Target, a DUF4178 domain-containing protein from Gammaproteobacteria: MSLLKSLFRGRQETGRDTSRTLEHPKDLQLGDIIKFGFTGQQHLSNQSLRVEDINTCDLGGEQHKKTVFTLQGTGAEEIRLAVVDNGQGERIELGCPVFPEDVVRIFDQDAFIDLLDPETGVHHILERDSEPEPLTGWTASVYRQEAGHNAYYHSGDYRSRQLPDFEQDNAFSYYFLVSDDRQFGLEVQVYDGGRTNVYLLVYLPISRIEELWPGGA

Starting design, a 91-residue minibinder: MRESKNFRSYIFFDRDEEGREIYFILLRDIDGDSYNATSIYDPSKGRPNEYDIVIRDKKGNELEEFTAYAKDIDELLEIIEEVILELKRRR

Predicted starting complex, target first:
Amino acid sequence: MSLLKSLFRGRQETGRDTSRTLEHPKDLQLGDIIKFGFTGQQHLSNQSLRVEDINTCDLGGEQHKKTVFTLQGTGAEEIRLAVVDNGQGERIELGCPVFPEDVVRIFDQDAFIDLLDPETGVHHILERDSEPEPLTGWTASVYRQEAGHNAYYHSGDYRSRQLPDFEQDNAFSYYFLVSDDRQFGLEVQVYDGGRTNVYLLVYLPISRIEELWPGGA
Amino acid sequence: MRESKNFRSYIFFDRDEEGREIYFILLRDIDGDSYNATSIYDPSKGRPNEYDIVIRDKKGNELEEFTAYAKDIDELLEIIEEVILELKRRR
């Protein structure tokens, strides 16, 4: 019993602040809560979401690493958040994973496969065929490819650490498309063996965040 | 992308609220024809490696529905590809 009290005294000597200031989503930590104001997207408008996971995508080395926050609401909904510059300044990038069968309801299957085929080039255009009801507000009518290159997934938060060497087998082919007004995006990740992830993206100004609450506060 | 002798494929994986594992697979053959397949493994049935499979054309019309055993995703894809090739031969 006395050993435990000694350990807690050491904690007090480090000067750890139990009340943390959180003013920008770039500083989100596990367990923090973010509340959005009115938005046009299903599952976001006026919702409070908790940060459940933090991971990192390497889109081009240390200067292009992207911290990805996984947010969870009260339902089963899982939303990705990153802070990016979408070409119009700093934005919140919110991502909705696409359920398997919805890919071919949203996009023509041949056009989608052409995007991913390395022999068809990098100037693809995808047009929306339909917007499924659960994805209301998440799609644009036309997407134009801006990127297609190798990227790497890293489990964990690398905001304050160097990215690992390329010894891990977490490589994927990264595809990024964006609407003409730059308010909507599409991210596709293709891993070795064919495993494929699709995210529909929306870009919101920071002002759409109504409140941020530090975890444990 | 997964590439075989006769197909290129892309594999989506999801797990539903009941713990079933769902593979959705997009396929394009060497003739440029496209297909998709939904393959469901239900671990609650206690039948390891058993998949319920539906194969569709690109317009969503069901071409074949069946059950098969596959030890992994590679074998599952081989089974699906073989069924598609057989369907093409029947024309």
């Amino acid at each position: 019993m006395s050993l435990l009290k000694s350990l807690f005294r050491g904690r007090q000597e480090t000067g750890r602040d139990t009340s943390r200031t959180l003013e920008h989503p770039k500083d989100l930590q596990l367990g923090d809560i973010i509340k959005f104001g009115f938005t046009g997207q299903q599952h976001l408008s006026n919702q409070s979401l908790r940060v459940e996971d933090i991971n990192t995508c390497d889109l081009g080395g240390e200067q292009h690493k992207k911290t990805v926050f996984t947010l969870q609401g009260t339902g089963a909904e899982e939303i990705r958040l990153a802070v990016v510059d979408n070409g119009q300044g700093e934005r919140i990038e919110l991502g909705c994973p696409v359920f398997p069968e919805d890919v071919v309801r949203i996009f023509d299957q041949d056009a989608f496969i052409d995007l991913l085929d390395p022999e068809t080039g990098v100037h693809h255009i995808l047009e929306r065929d339909s917007e499924p009801e659960p994805l209301t507000g998440w799609t644009a009518s036309v997407y134009r490819q801006e990127a297609g290159h190798n990227a790497y997934y890293h489990s964990g938060d690398y905001r304050s650490r160097q990215l690992p060497d390329f010894e891990q087998d977490n490589a994927f082919s990264y595809y990024f498309l964006v609407s003409d007004d730059r308010q909507f995006g599409l991210e596709v990740q293709v891993y070795d063996g064919g495993r494929t992830n699709v995210y529909l993206l929306v870009y919101l100004p920071i002002s759409r965040i109504e409140e941020l609450w530090p975890g444990g506060a | 992308m997964r590439e075989s002798k006769n197909f290129r494929s892309y594999i989506f994986f999801d797990r539903d609220e009941e713990g079933r594992e769902i593979y959705f697979i997009l396929l394009r053959d060497i003739d440029g024809d496209s297909y998709n397949a939904t393959s469901i493994y239900d671990p609650s049935k206690g039948r390891p490696n058993e998949y319920d499979i539906v194969i569709r054309d690109k317009k969503g019309n069901e071409l074949e529905e069946f059950t098969a055993y596959a030890k992994d995703i590679d074998e599952l894809l081989e089974i699906i590809e073989e069924v598609i090739l057989e369907l093409k031969r029947r024309r």

The site combined a helical face of the target with strand residues including V190, G194, T196 and V198. The helices offered nonpolar P100, V103, V104, F112, I113 and L116 alongside acidic E101, D110 and D114, and the binder laid its sheet across them. Below, residues numbered 99 and above are the target's, and lower numbers are the binder's.

All structures and effects were computed, with none confirmed by experiment. Each round mutated the best design so far, called the reference.

## Round 1: S34→R

Relative to the starting reference, S34→R was predicted to strongly disfavor complex formation. S34, on strand 3, had hydrogen-bonded to D110. Arginine might have paired with that acid, but the variant could not be placed reliably, perhaps because the long side chain lacked room.

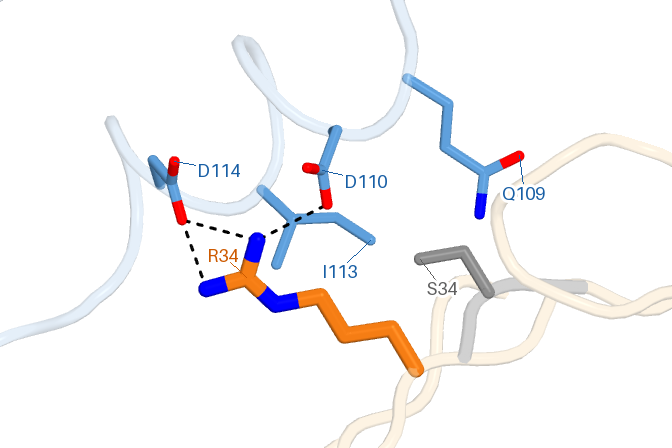
S34→R near Q109, D110, I113 and D114, with the old side chain gray, the new one orange and target residues blue. These views use one predicted model apiece and draw its polar contacts as dashes; the discussion ignores those that don't recur across predictions.

## Round 2: F12→W, L26→N, K58→T

This variant's predicted affinity was far below the reference's. F12 on strand 1 had nestled among P100, V103, F112, T196 and V198, L26 on strand 2 had rested against Q109 and F112, and loop residue K58 had paired with D110. No dependable arrangement emerged. Crowding at 12 or polarity at 26 could have been responsible, though neither was isolated.

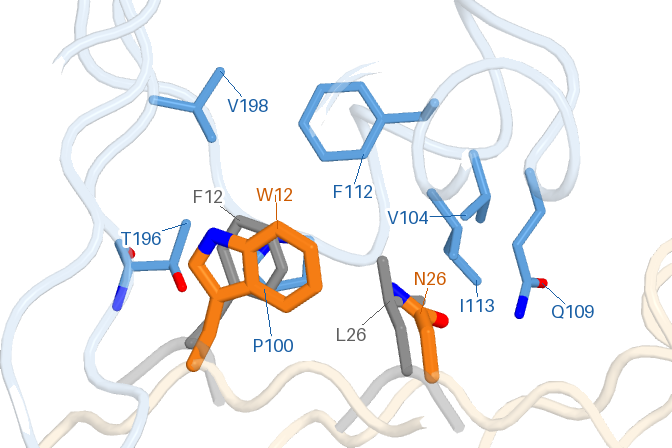
F12→W and L26→N with target residues including P100, Q109, F112 and V198.

## Round 3: Y10→M, L26→Q, R28→I

The computed verdict on these mutations was strongly destabilizing for binding. Y10 on strand 1 had covered L116 and V190, while R28 on strand 2 had formed salt bridges with D110 and D114. The new binding geometry was uncertain. As in round 2, an amide replaced the leucine beside F112, making position 26 a shared suspect.

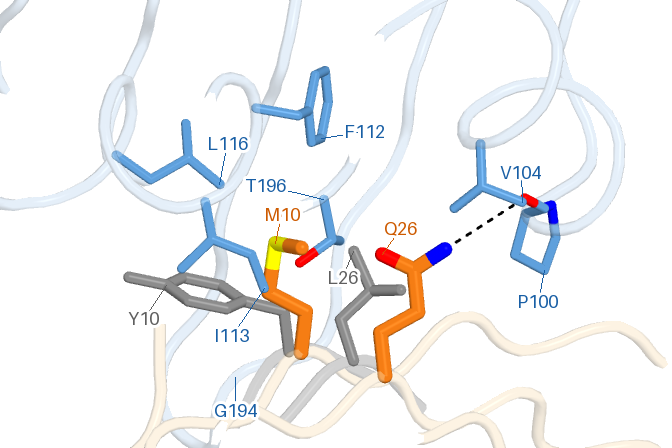
Y10→M and L26→Q with target residues including F112, I113 and L116.

## Round 4: I22→V, I30→L

Introduced together, I22→V and I30→L produced a predicted gain in binding and entered the reference. Neither isoleucine had made lasting contact with the target. V22 on strand 2 only grazed P100, and loop residue L30 remained unengaged, so the contacts did not explain the gain.

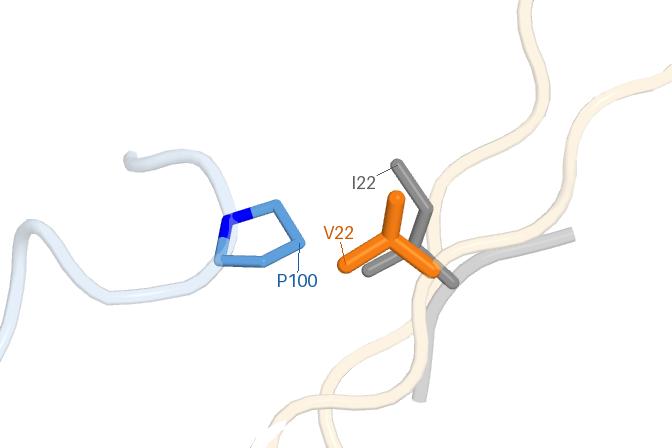
I22→V beside target P100.

## Round 5: R28→V, K58→M

Judged against the new reference, this pair conferred essentially no change in modelled binding and was not kept. The salt bridges from both positions disappeared, but V28 still leaned on I113 and M58 lay against D110. Elsewhere, Y10 gained a hydrogen bond to the L116 backbone, as did S34 to Q109. Either the charges mattered little or these gains offset their loss.

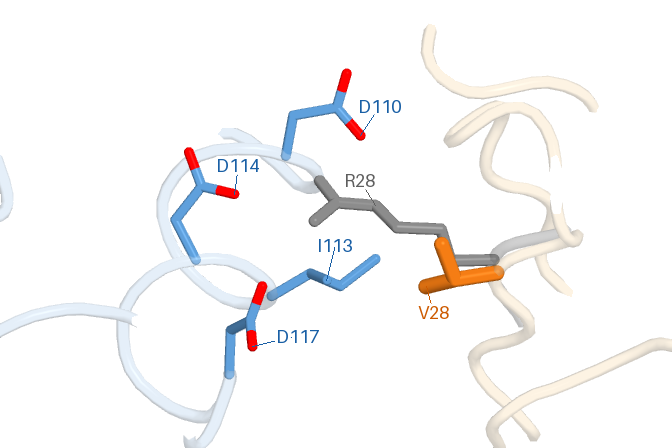
R28→V near target D110, I113, D114 and D117.

## Round 6: F24→D, T38→S

These mutations were predicted to disfavor complex formation relative to the reference. F24 on strand 2 had spanned P100, E101, V103 and V104, whereas D24 reached only P100. On strand 3, S38 lost threonine's hydrogen bond to E101, and F12 also slipped off V103 and F112. A carboxylate probably suited this greasy patch with its acidic neighbor poorly.

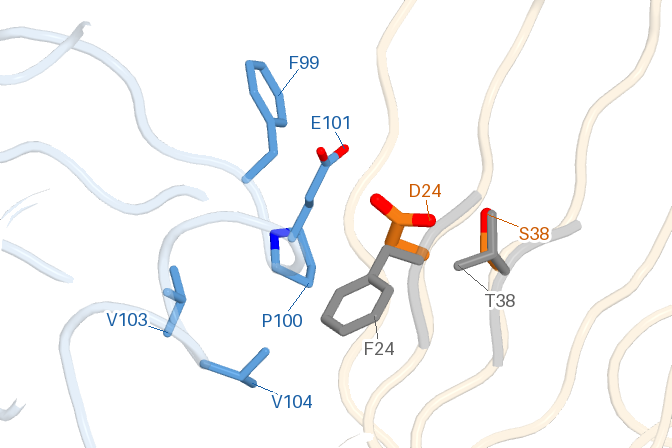
F24→D and T38→S near target P100, E101, V103 and V104.

## Round 7: Y10→R, I11→H, P43→E

The expected affinity of this variant was lower than the reference's. R10 stayed on L116 and hydrogen-bonded to its backbone, but lost V190. I11 had joined strand 1 to the target through backbone hydrogen bonds with G194 and T196, whereas H11 merely brushed G193 and G194. Broken strand pairing was a plausible cause. Loop position 43 had no persistent contact either way.

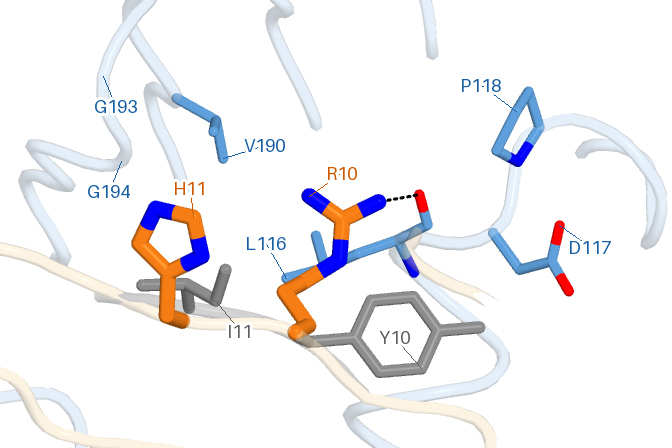
Y10→R and I11→H near target L116, V190, G193 and G194, with the old binder overlaid on the new pose.

## Round 8: N36→S

N36→S was computed to stabilize binding and joined the reference. N36 on strand 3 had hydrogen-bonded to Q109, which the shorter serine hardly reached. The Y35 backbone also let go of Q109, but S34 picked up a hydrogen bond to it and L26 gained contact with V104. The smaller residue may have let its neighbors settle more comfortably.

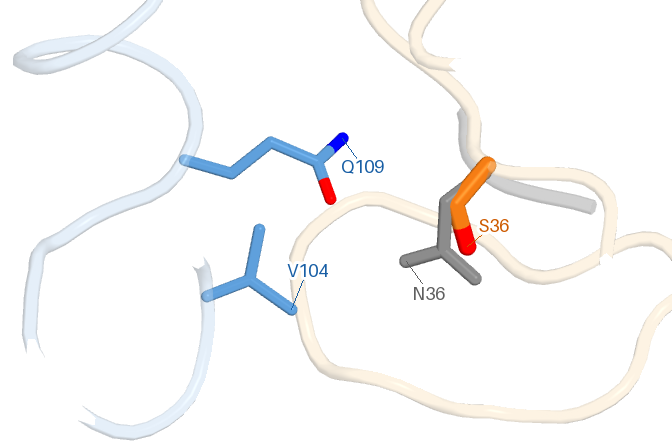
N36→S near target V104 and Q109.

## Round 9: S9→I, D14→E

Introduced into the reference, these mutations produced a large predicted loss in binding. On strand 1, I9 lost serine's faint contact with G194, and E14 kept F99 but gave up P100. F24 also left V103. The longer acid may have shifted the sheet, although such modest changes hardly accounted for the size of the loss.

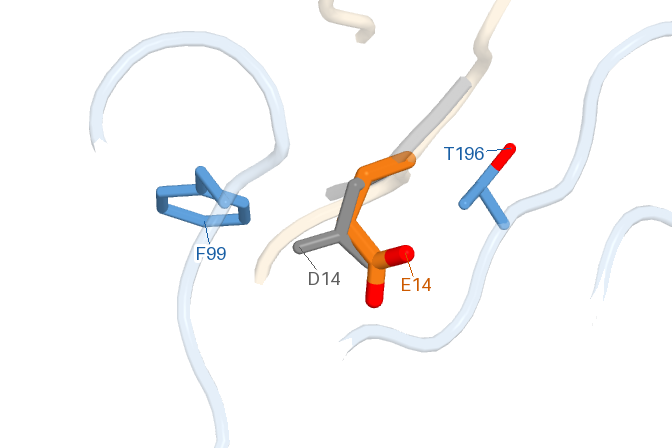
D14→E near target F99 and T196, with the old binder overlaid on the new pose.

## Round 10: Y10→A

Judged against the reference, Y10→A conferred diminished modelled binding. The ring had lain against L116 and V190, while alanine only skimmed L116, G194 and T196. New contacts from M1 to I113, L116 and D117 apparently failed to compensate. This single mutation suggested that position 10 needed bulk to bridge the target's helix and strand.

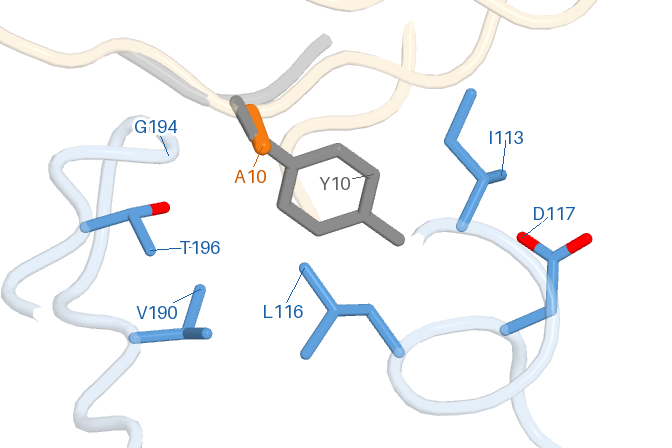
Y10→A with target residues including L116, V190, G194 and T196.

## Round 11: F24→W, L27→D, S34→T

Relative to the reference, this combination was predicted to strongly disfavor complex formation. Despite its size, W24 retained only P100, and neighboring F12 and L26 lost V103 and V104 respectively. Position 27 stayed marginal to I113, while T34 preserved serine's hydrogen bonds and added contact with I113. An oversized indole, or aspartate's poor fit in a strand, could have disturbed the sheet.

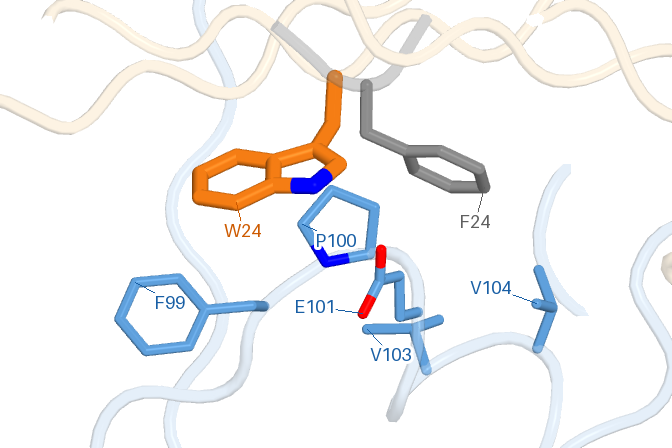
F24→W near target P100, E101, V103 and V104.

## Round 12: D14→Y, S36→N

This variant's predicted affinity was about the same as the reference's, so it was set aside. Y14 kept F99 and P100 and added a hydrogen bond to E101, while N36 regained its bond to Q109. However, Y10 moved from V190 toward I113 and D117, and I11 lost its pairing with G194. Undoing round 8 might have masked a benefit from tyrosine.

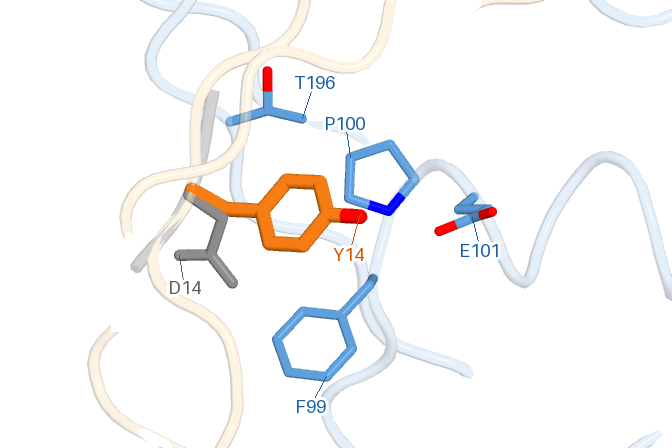
D14→Y near target F99, P100, E101 and T196, with the old binder overlaid on the new pose.

## Round 13: M1→L, F13→D

The computed verdict on this pair was severely destabilizing for binding. The N-terminal M1 had made a backbone hydrogen bond with Y191, which L1 lacked. On strand 1, F13 had only grazed P100, and D13 lay against R195 instead. Y10 lost V190 and F24 lost V103, so the aspartate may have unsettled the sheet, though the mutations were not separated.

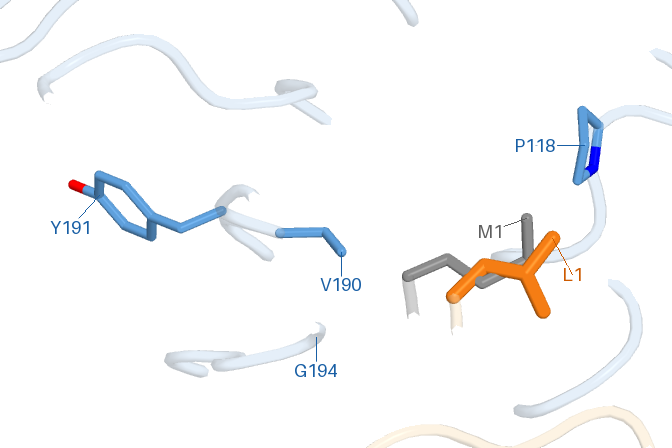
M1→L near target P118, V190, Y191 and G194.

## Round 14: Y35→F

Placed in the reference, Y35→F produced a predicted loss in binding. Either ring at this strand 3 position made only glancing contact with Q109. Elsewhere, K58 gained contact with Q109, but F24 lost V103 and R56 lost its salt bridge to E101. The hydroxyl presumably acted indirectly, since local contacts offered no explanation.

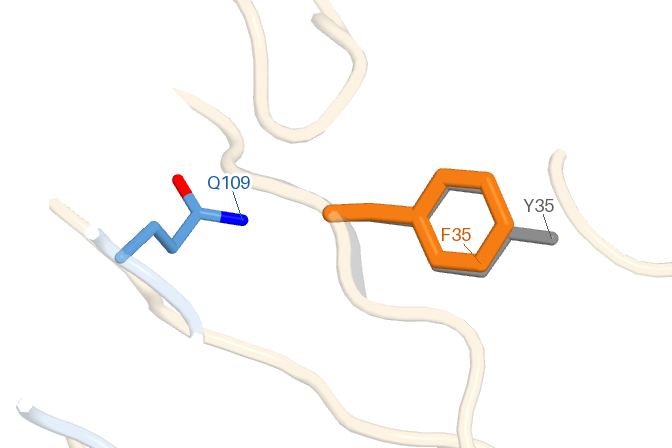
Y35→F beside target Q109.

## Round 15: R28→N, K58→N

Judged against the reference, these mutations conferred no appreciable change in predicted binding and were not carried forward. N28 stayed against I113 without arginine's salt bridges, and N58 replaced the ion pair to D110 with a hydrogen bond. As in round 5, positive charge seemed dispensable here.

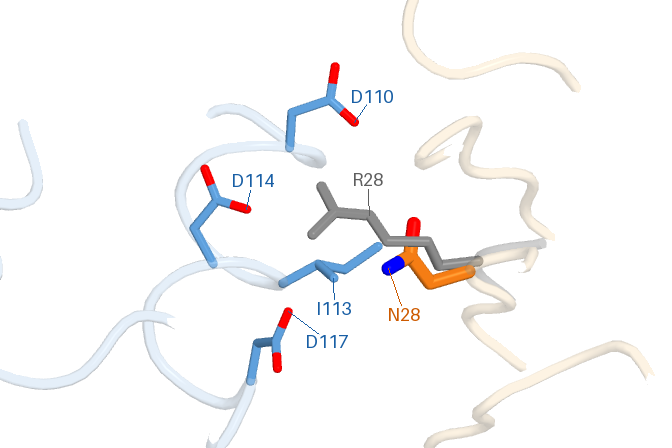
R28→N near target D110, I113, D114 and D117.

## Round 16: S9→I, F12→L, F24→L

Relative to the reference, these mutations were predicted to favor complex formation and were kept. L12 held P100, V103 and T196 while releasing F112 and V198, and L24 held P100 and V104 while releasing E101 and V103. D16 and V22 now reached F99, and R8 traded its E119 salt bridge for contact with P118. Smaller hydrophobic side chains may have seated the sheet better. I9, like serine, scarcely met G194, and its presence here pointed toward D14→E as the likelier problem in round 9.

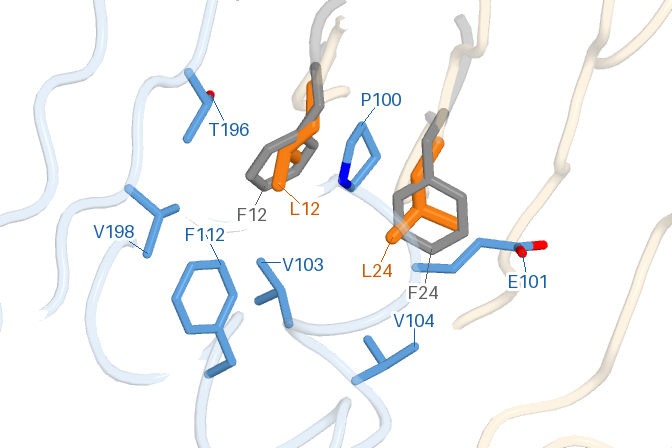
F12→L and F24→L with target residues including P100, V103, V104 and T196.

## The resulting design

The round 16 design was the overall best, with predicted binding far better than the start. It carried S9→I, F12→L, I22→V, F24→L, I30→L and N36→S.

Final sequence: MRESKNFRIYILFDRDEEGREVYLILLRDLDGDSYSATSIYDPSKGRPNEYDIVIRDKKGNELEEFTAYAKDIDELLEIIEEVILELKRRR

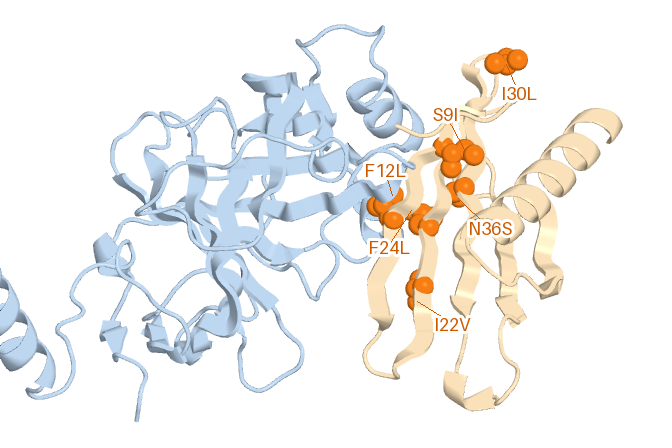
The whole final complex, with the target pale blue, the binder pale orange and side chains that differ from the start as orange spheres.

The predictions favored a sheet paired through the I11 backbone to target G194 and T196, with a bulky Y10 over L116 and V190. They favored medium-sized hydrophobic residues at 12, 24 and 26 against the helical face, serines at 34 and 36 near Q109, and T38 bonding to E101. Positions 28 and 58 tolerated neutral residues despite the acids opposite them.

Single mutations argued against arginine at 34, alanine at 10 and removing the Y35 hydroxyl. Less certainly, because those mutations came in groups, the predictions favored keeping M1 and avoiding tryptophan at 12 or 24, amides at 26, glutamate at 14, and aspartate at 13, 24 or 27.